Target, a Streptomyces isoprenylcysteine carboxylmethyltransferase family protein: MAYGLEARWALRQRHRNRSRPPQPLAEDRRSTYVVLAALTLGHVGAAALLRRSGTARLTGDRAANTLIALPGVWAGLALRHWAVASLGEHFRSTVDLRPGQPVVRTGPYRYLRHPSYAGGLIVIACAGFCLDHLPAHLVLTGGALAGSLYRIHAEDTVLTSALGADYADYAARTARLIPGIW

Starting design, a 64-residue minibinder with three helices: MSEEEKLFYIHFEFLLYFAKENGGRYSKVVLFEMLLFKASSSKSENSKKIFKKILKLYKKILFN

The site was a largely hydrophobic helical surface, interrupted by the target's polar Thr40, His43 and Thr66 and its charged Arg51, Arg62 and Arg80. Binder helix 1 lay along target Thr32 to Arg51, while helix 2 met target residues including Leu70, Leu77, Val123 and Leu131. All structures and binding changes described here were computed predictions, not laboratory observations.

## Mutant 1: Helices and loop

Leu15→Asn, Val29→Trp, Ser40→Leu and Lys43→Tyr together scored far below the starting design, which remained the parent, meaning the best design so far. The mutant could not be placed reliably. Binder Val29 had nestled against target Leu131 and Leu140, where tryptophan may have been too large, and leucine could not reproduce Ser40's side-chain hydrogen bond to target Arg80.

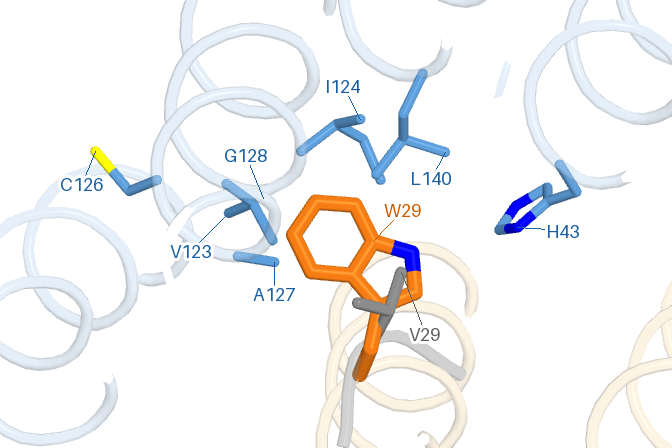
Val29→Trp overlaid on the parent's pose near target His43, Ala127 and Leu140, with the old side chain gray, the new one orange and target residues blue. Here and below, any dashes link polar atoms that lie close in one sampled model; the text follows the consensus of the predictions, so the two can differ.

## Mutant 2: Positions 18 and 40

Phe18→His with Ser40→Asp was predicted to leave binding about unchanged, and neither was kept. Aspartate turned the hydrogen bond with target Arg80 into a salt bridge, while histidine retained target Ala47 but lost Val44. A gain and a loss may have cancelled.

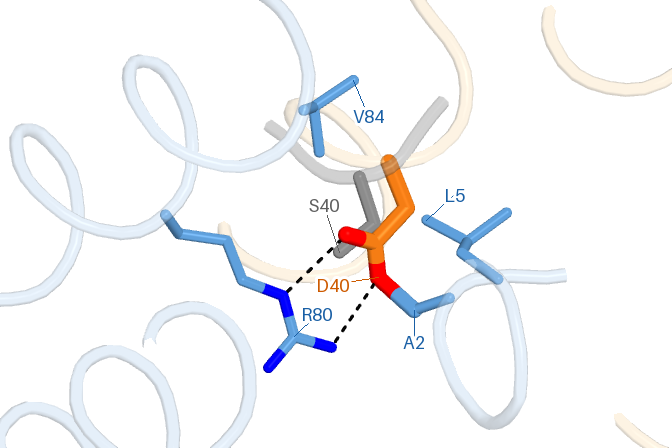
Ser40→Asp with target Ala2, Leu5, Arg80 and Val84.

## Mutant 3: Position 14

Phe14→Ile was predicted to improve binding and entered the parent. Phenylalanine had touched target Thr40 and Val44, whereas isoleucine reached only Thr40. Elsewhere, binder His11, Phe18 and Tyr26 gained packing against target Thr40, His43 and Leu50, respectively. The smaller side chain may have let its neighbors settle closer.

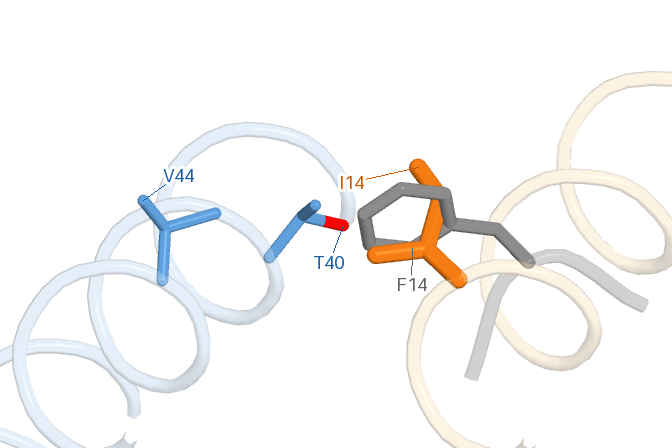
Phe14→Ile beside target Thr40 and Val44.

## Mutant 4: The loop

The predicted effect of Lys43→Asn was neutral, so the parent stood. Lysine had rested against target Val84, while asparagine found no lasting partner, suggesting that this contact contributed little.

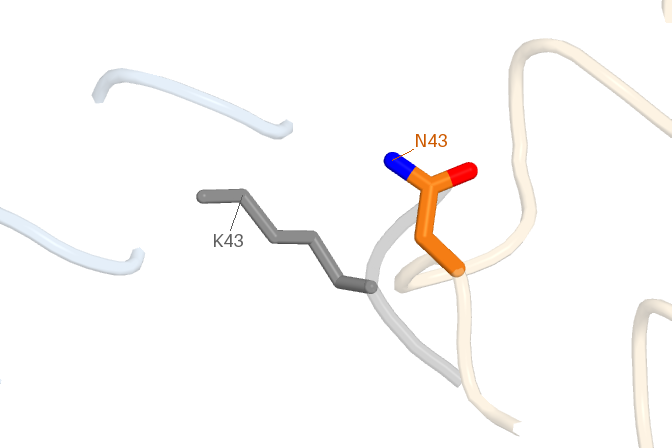
Lys43→Asn, with the parent overlaid on the new pose and no target residue near enough to draw.

## Mutant 5: Position 8

Phe8→Tyr scored level with the parent and was not adopted. The ring stayed against target Leu36 but left Met1 and Tyr3, so those contacts at the target's N-terminus appeared dispensable.

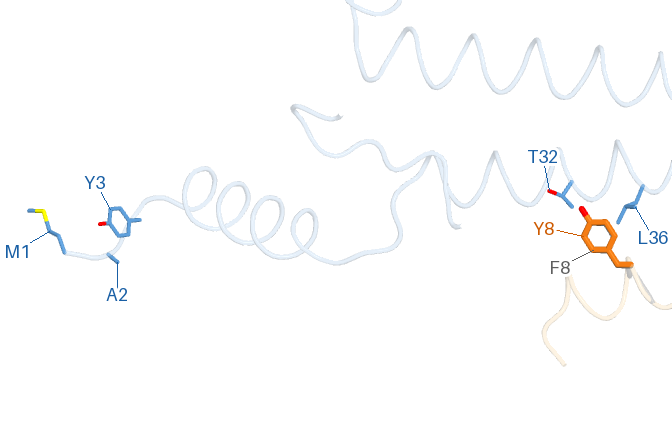
Phe8→Tyr with target Met1, Tyr3 and Leu36.

## Mutant 6: Adjacent leucines

Leu35→Phe with Leu36→Gly was computed to be strongly unfavorable and was discarded. Both binder leucines had touched target Leu77, with Leu36 also reaching target Arg80, Gly120, Val123 and Ile124. No dependable binding arrangement emerged. Glycine removes that packing and tends to loosen helices, making it a plausible, though unisolated, cause.

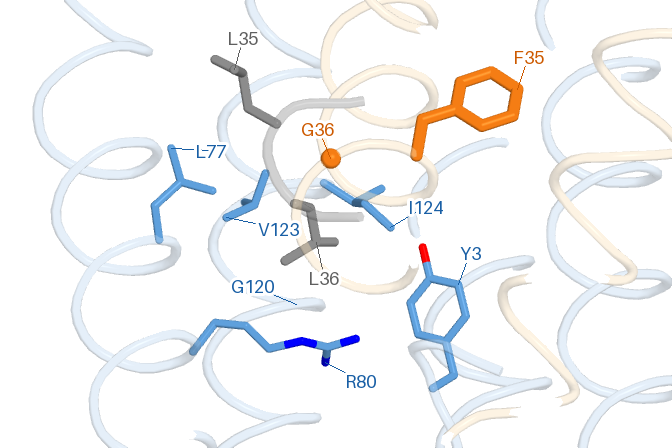
Leu36→Gly and Leu35→Phe overlaid on the parent's pose near target Leu77, Arg80 and Val123.

## Mutant 7: Mostly helix 1

His11→Tyr, Ile14→Lys, Glu21→Asp and Phe37→Leu were together predicted to impair binding and were dropped. Position 11's hydrogen bond moved from target Thr40 to His43, and lysine lost isoleucine's contact with Thr40. The shorter aspartate only grazed target Arg51, where glutamate had formed a salt bridge, and position 37 left target Ala2. Any of these could have contributed.

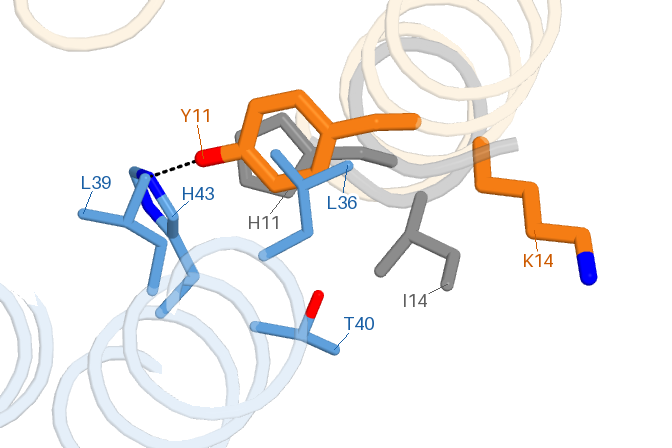
His11→Tyr and Ile14→Lys with target Leu36, Leu39, Thr40 and His43.

## Mutant 8: Positions 26 and 43

For Tyr26→Met with Lys43→Gly, the predicted effect was strongly negative, and the parent was retained. Methionine still lay against target His43, Leu50 and Leu131 but lacked tyrosine's hydrogen bonds to the His43 side chain and backbone. Glycine lost target Val84, a loss tolerated in mutant 4. Suspicion therefore fell on the missing hydrogen bonds, although a more flexible loop could also have mattered.

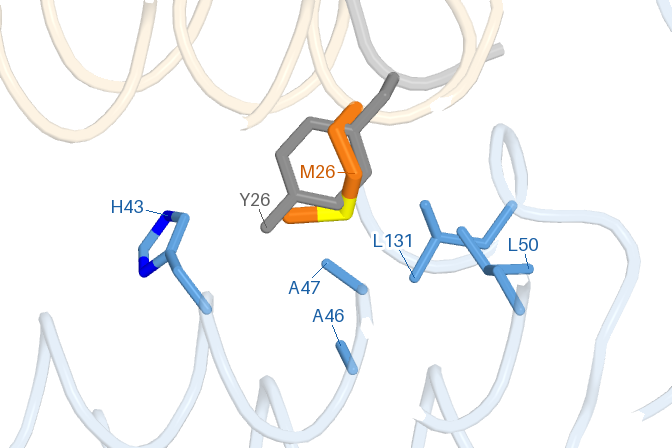
Tyr26→Met among target His43, Ala46, Leu50 and Leu131.

## Mutant 9: All three helices

His11→Val, Leu15→His, Lys28→Thr and Ser47→Phe scored far below the parent and were rejected. The first three positions had engaged target Thr40, His43 and Thr66, respectively, while Ser47 had only brushed target Met1. Valine could not supply histidine's hydrogen bond, but without a trustworthy pose the cause stayed uncertain.

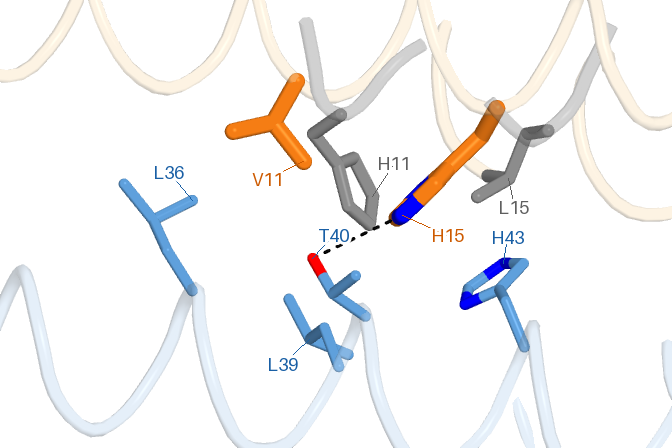
His11→Val and Leu15→His with target Leu36, Leu39, Thr40 and His43.

## Mutant 10: Position 29

Val29→Tyr was predicted to impair binding severely, so valine stayed. It had touched target Leu131, whereas tyrosine reached target His43, Ala127, Gly128 and Leu140. Meanwhile, binder Tyr26 lost its hydrogen bond to the target's His43 backbone, and binder His11 lost packing against target Thr40. The large ring probably made its extra contacts by disturbing more useful ones.

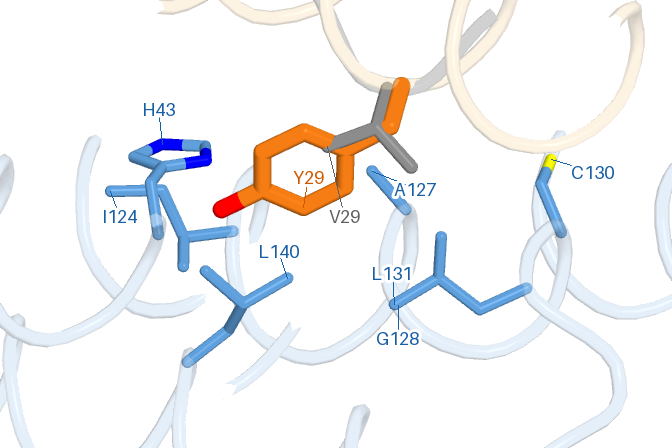
Val29→Tyr among target His43, Ala127, Gly128, Leu131 and Leu140.

## Mutant 11: Positions 42 and 51

Ser42→Ile with Phe51→Tyr was computed to be favorable, and both were carried forward. Serine had scarcely reached target Val84, but isoleucine covered His81, Val84 and Ala85. Position 51 had no persistent target contact in either form. The added hydrophobic packing at the end of helix 2 was the likelier explanation, although neither mutation was tested alone.

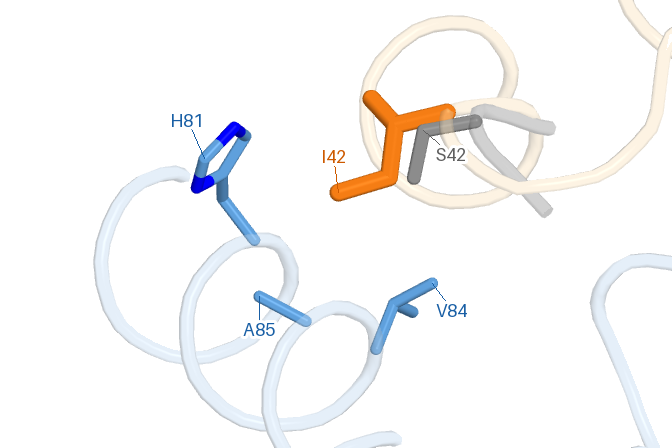
Ser42→Ile beside target His81, Val84 and Ala85.

## Mutant 12: Two helices and the loop

Phe18→Leu, Leu36→Tyr, Lys38→Tyr and Lys43→Asp had a negative predicted effect, leaving the parent in place. Binder Leu18 added contact with target His43, binder Tyr36 hydrogen-bonded to the backbone of target Ser116, and position 38 stayed off the interface. However, aspartate lost lysine's hydrogen bond to the target's Ala85 backbone, and binder Ile42 left target His81 and Val84. Those losses may have outweighed the gains.

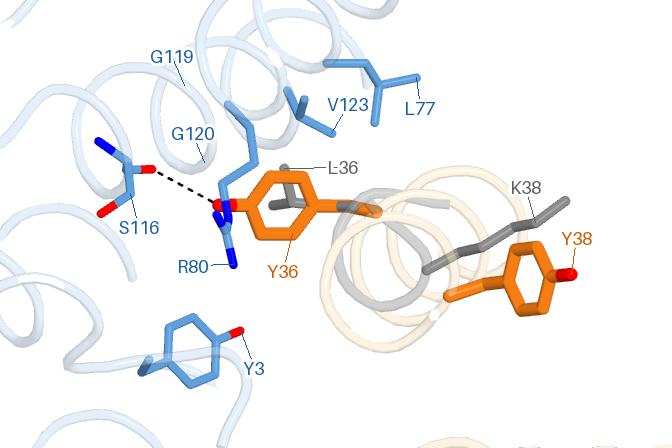
Leu36→Tyr and Lys38→Tyr with target Leu77, Arg80, Ser116 and Val123.

## Mutant 13: Positions 7 and 15

Leu7→Phe with Leu15→Tyr scored far below the parent and was set aside. Position 7 kept target Tyr33 and Leu36. Tyrosine kept target His43 and added a hydrogen bond to Thr40, but binder Ile14 lost that threonine and binder His11 lost target Leu39, suggesting crowding.

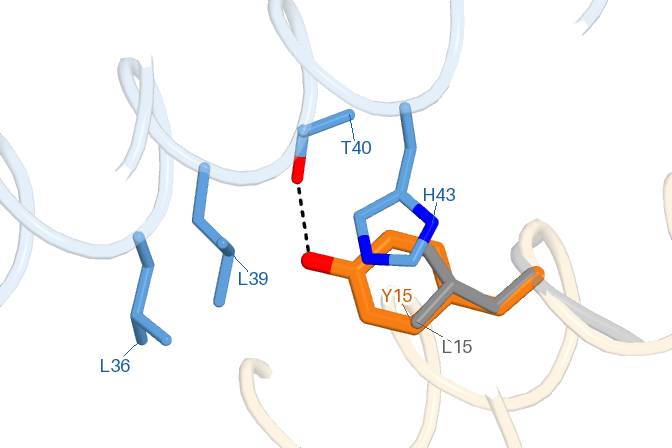
Leu15→Tyr with target Leu36, Leu39, Thr40 and His43.

## Mutant 14: Position 14 revisited

The reversion Ile14→Phe was computed to be unfavorable, so isoleucine remained. The ring regained target Val44, but binder His11 lost packing against target Thr40, and binder Glu21 lost its salt bridge to target Arg51. As in mutant 3, the smaller hydrophobic residue seemed to seat helix 1 better.

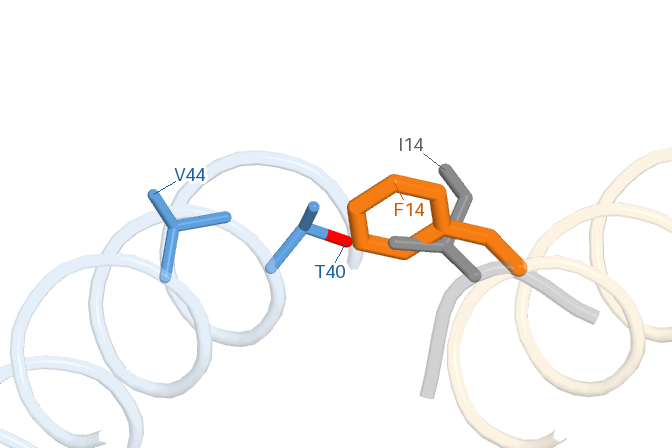
Ile14→Phe beside target Thr40 and Val44.

## Mutant 15: Across the binder

Combining His11→Tyr, Ala39→Ile, Lys43→Asp and Ile54→Phe was predicted to impair binding, and none was kept. Tyrosine again hydrogen-bonded to target His43 instead of Thr40. Position 39 traded target His81 for Leu77, aspartate lost target Ala85, and position 54 stayed off the interface. Binder Ile42 also lost target His81 and Ala85. No single cause could be separated.

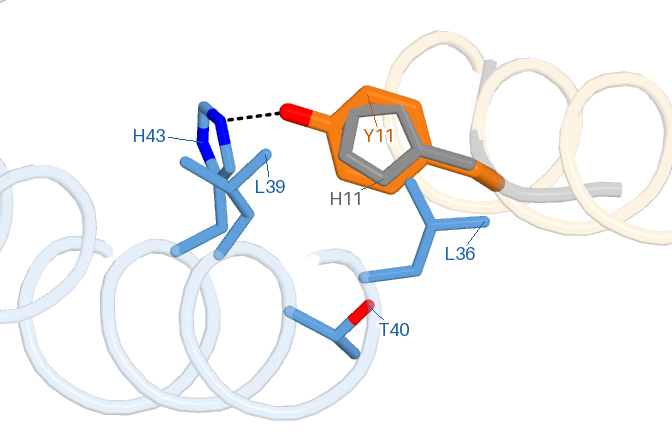
His11→Tyr with target Leu36, Leu39, Thr40 and His43.

## Mutant 16: Positions 8, 18, 28 and 50

For Phe8→Tyr, Phe18→Leu, Lys28→Glu and Ile50→Ala, the predicted effect was positive, and all four entered the parent. Glutamate preserved lysine's contacts with target Thr66 and Cys130 and added a salt bridge to Arg62. Leucine kept target Val44 and Ala47 and added His43. Binder Gly24 gained a backbone hydrogen bond to target Arg62, and binder Tyr26 regained its bond to the target's His43 backbone. Position 8 still touched target Leu36, while position 50 had no stable partner. Charge complementarity was a plausible contributor, but was not isolated.

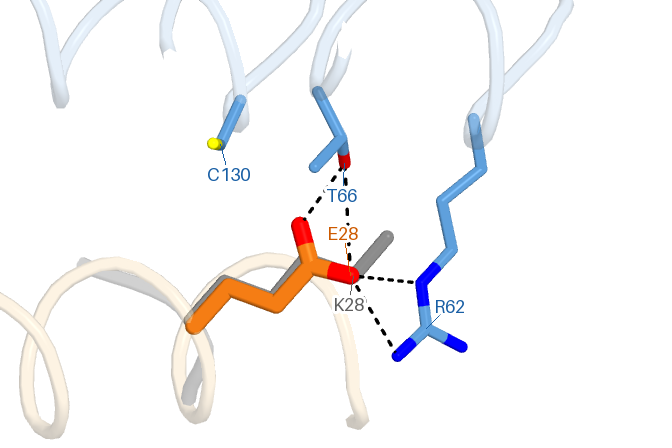
Lys28→Glu with target Arg62, Thr66 and Cys130.

## Mutant 17: Positions 13 and 16

Glu13→Met with Leu16→Ile was computed to be neutral and was not retained. Neither position steadily touched the target before or after, consistent with that result.

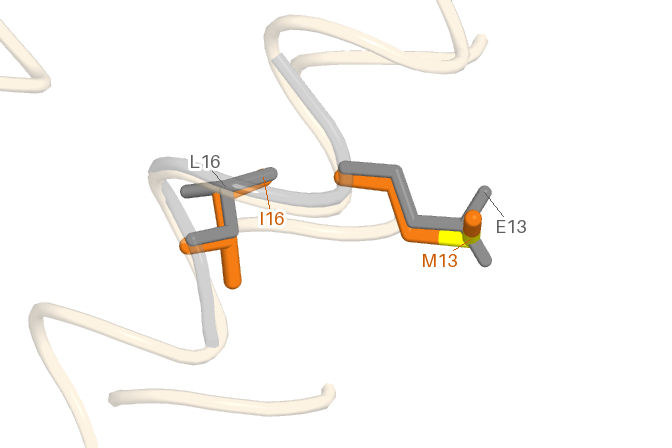
Glu13→Met and Leu16→Ile, with no target residue near enough to draw.

## Mutant 18: Position 15

Leu15→Tyr alone scored below the parent, which kept leucine. Tyrosine extended from target His43 to Leu39 and Thr40, hydrogen-bonding to the latter. As in mutant 13, binder His11 lost target Leu39 and binder Ile14 lost target Thr40. The ring apparently took over surface that its neighbors had used better.

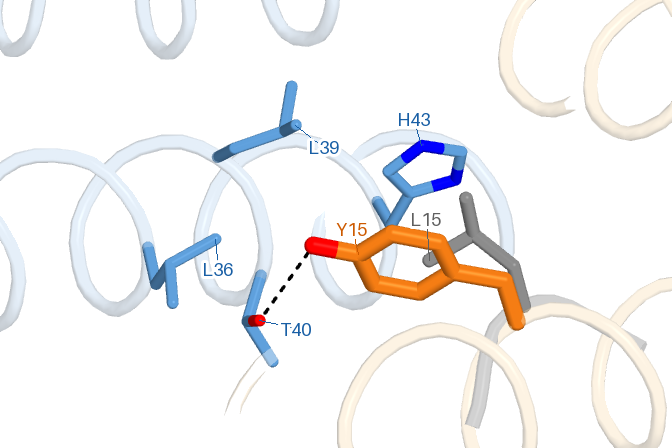
Leu15→Tyr beside target Leu36, Leu39, Thr40 and His43.

## What the predictions favored

Mutant 16 was the best design overall, with this sequence: MSEEEKLYYIHFEILLYLAKENGGRYSEVVLFEMLLFKASSIKSENSKKAYKKILKLYKKILFN

It carried Phe8→Tyr, Phe14→Ile, Phe18→Leu, Lys28→Glu, Ser42→Ile, Ile50→Ala and Phe51→Tyr. It scored far above the start, and its interface was predicted with confidence.

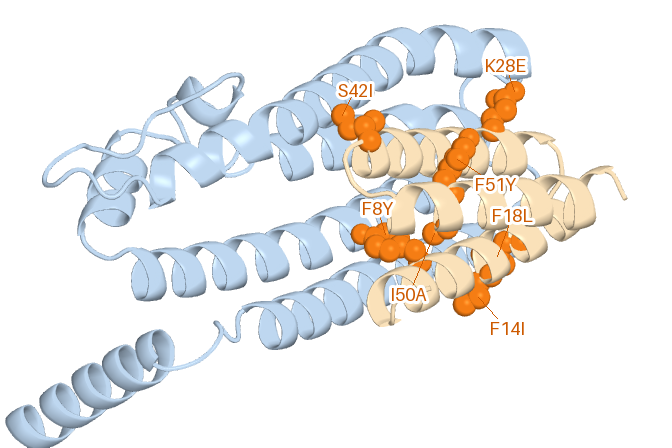
The final complex, with the target pale blue, the binder pale orange and side chains that differ from the start as orange spheres.

On binder helix 1, the predictions favored histidine at 11 to hydrogen-bond with target Thr40, medium aliphatic residues at 14, 15 and 18 along target Thr40 to Ala47, and glutamate at 21 to reach target Arg51. On helix 2, they favored tyrosine at 26 to hydrogen-bond with target His43, compact valine at 29, leucine at 36 against target Leu77 and Val123, an acid at 28 near target Arg62, and isoleucine at 42 over target His81 to Ala85. Only the preferences at 14, 15 and 29 rested on single mutations. Binder Phe32 and Glu33 also supplied packing and a hydrogen bond, respectively, but were never varied.

The changes to avoid, by these predictions, were phenylalanine at 14 and tyrosine at 15 or 29, all rings that gained contacts while their neighbors lost them. Combined mutations also argued, less directly, against glycine at 36, aspartate at 43, and giving up the hydrogen bonds of binder His11 and Tyr26.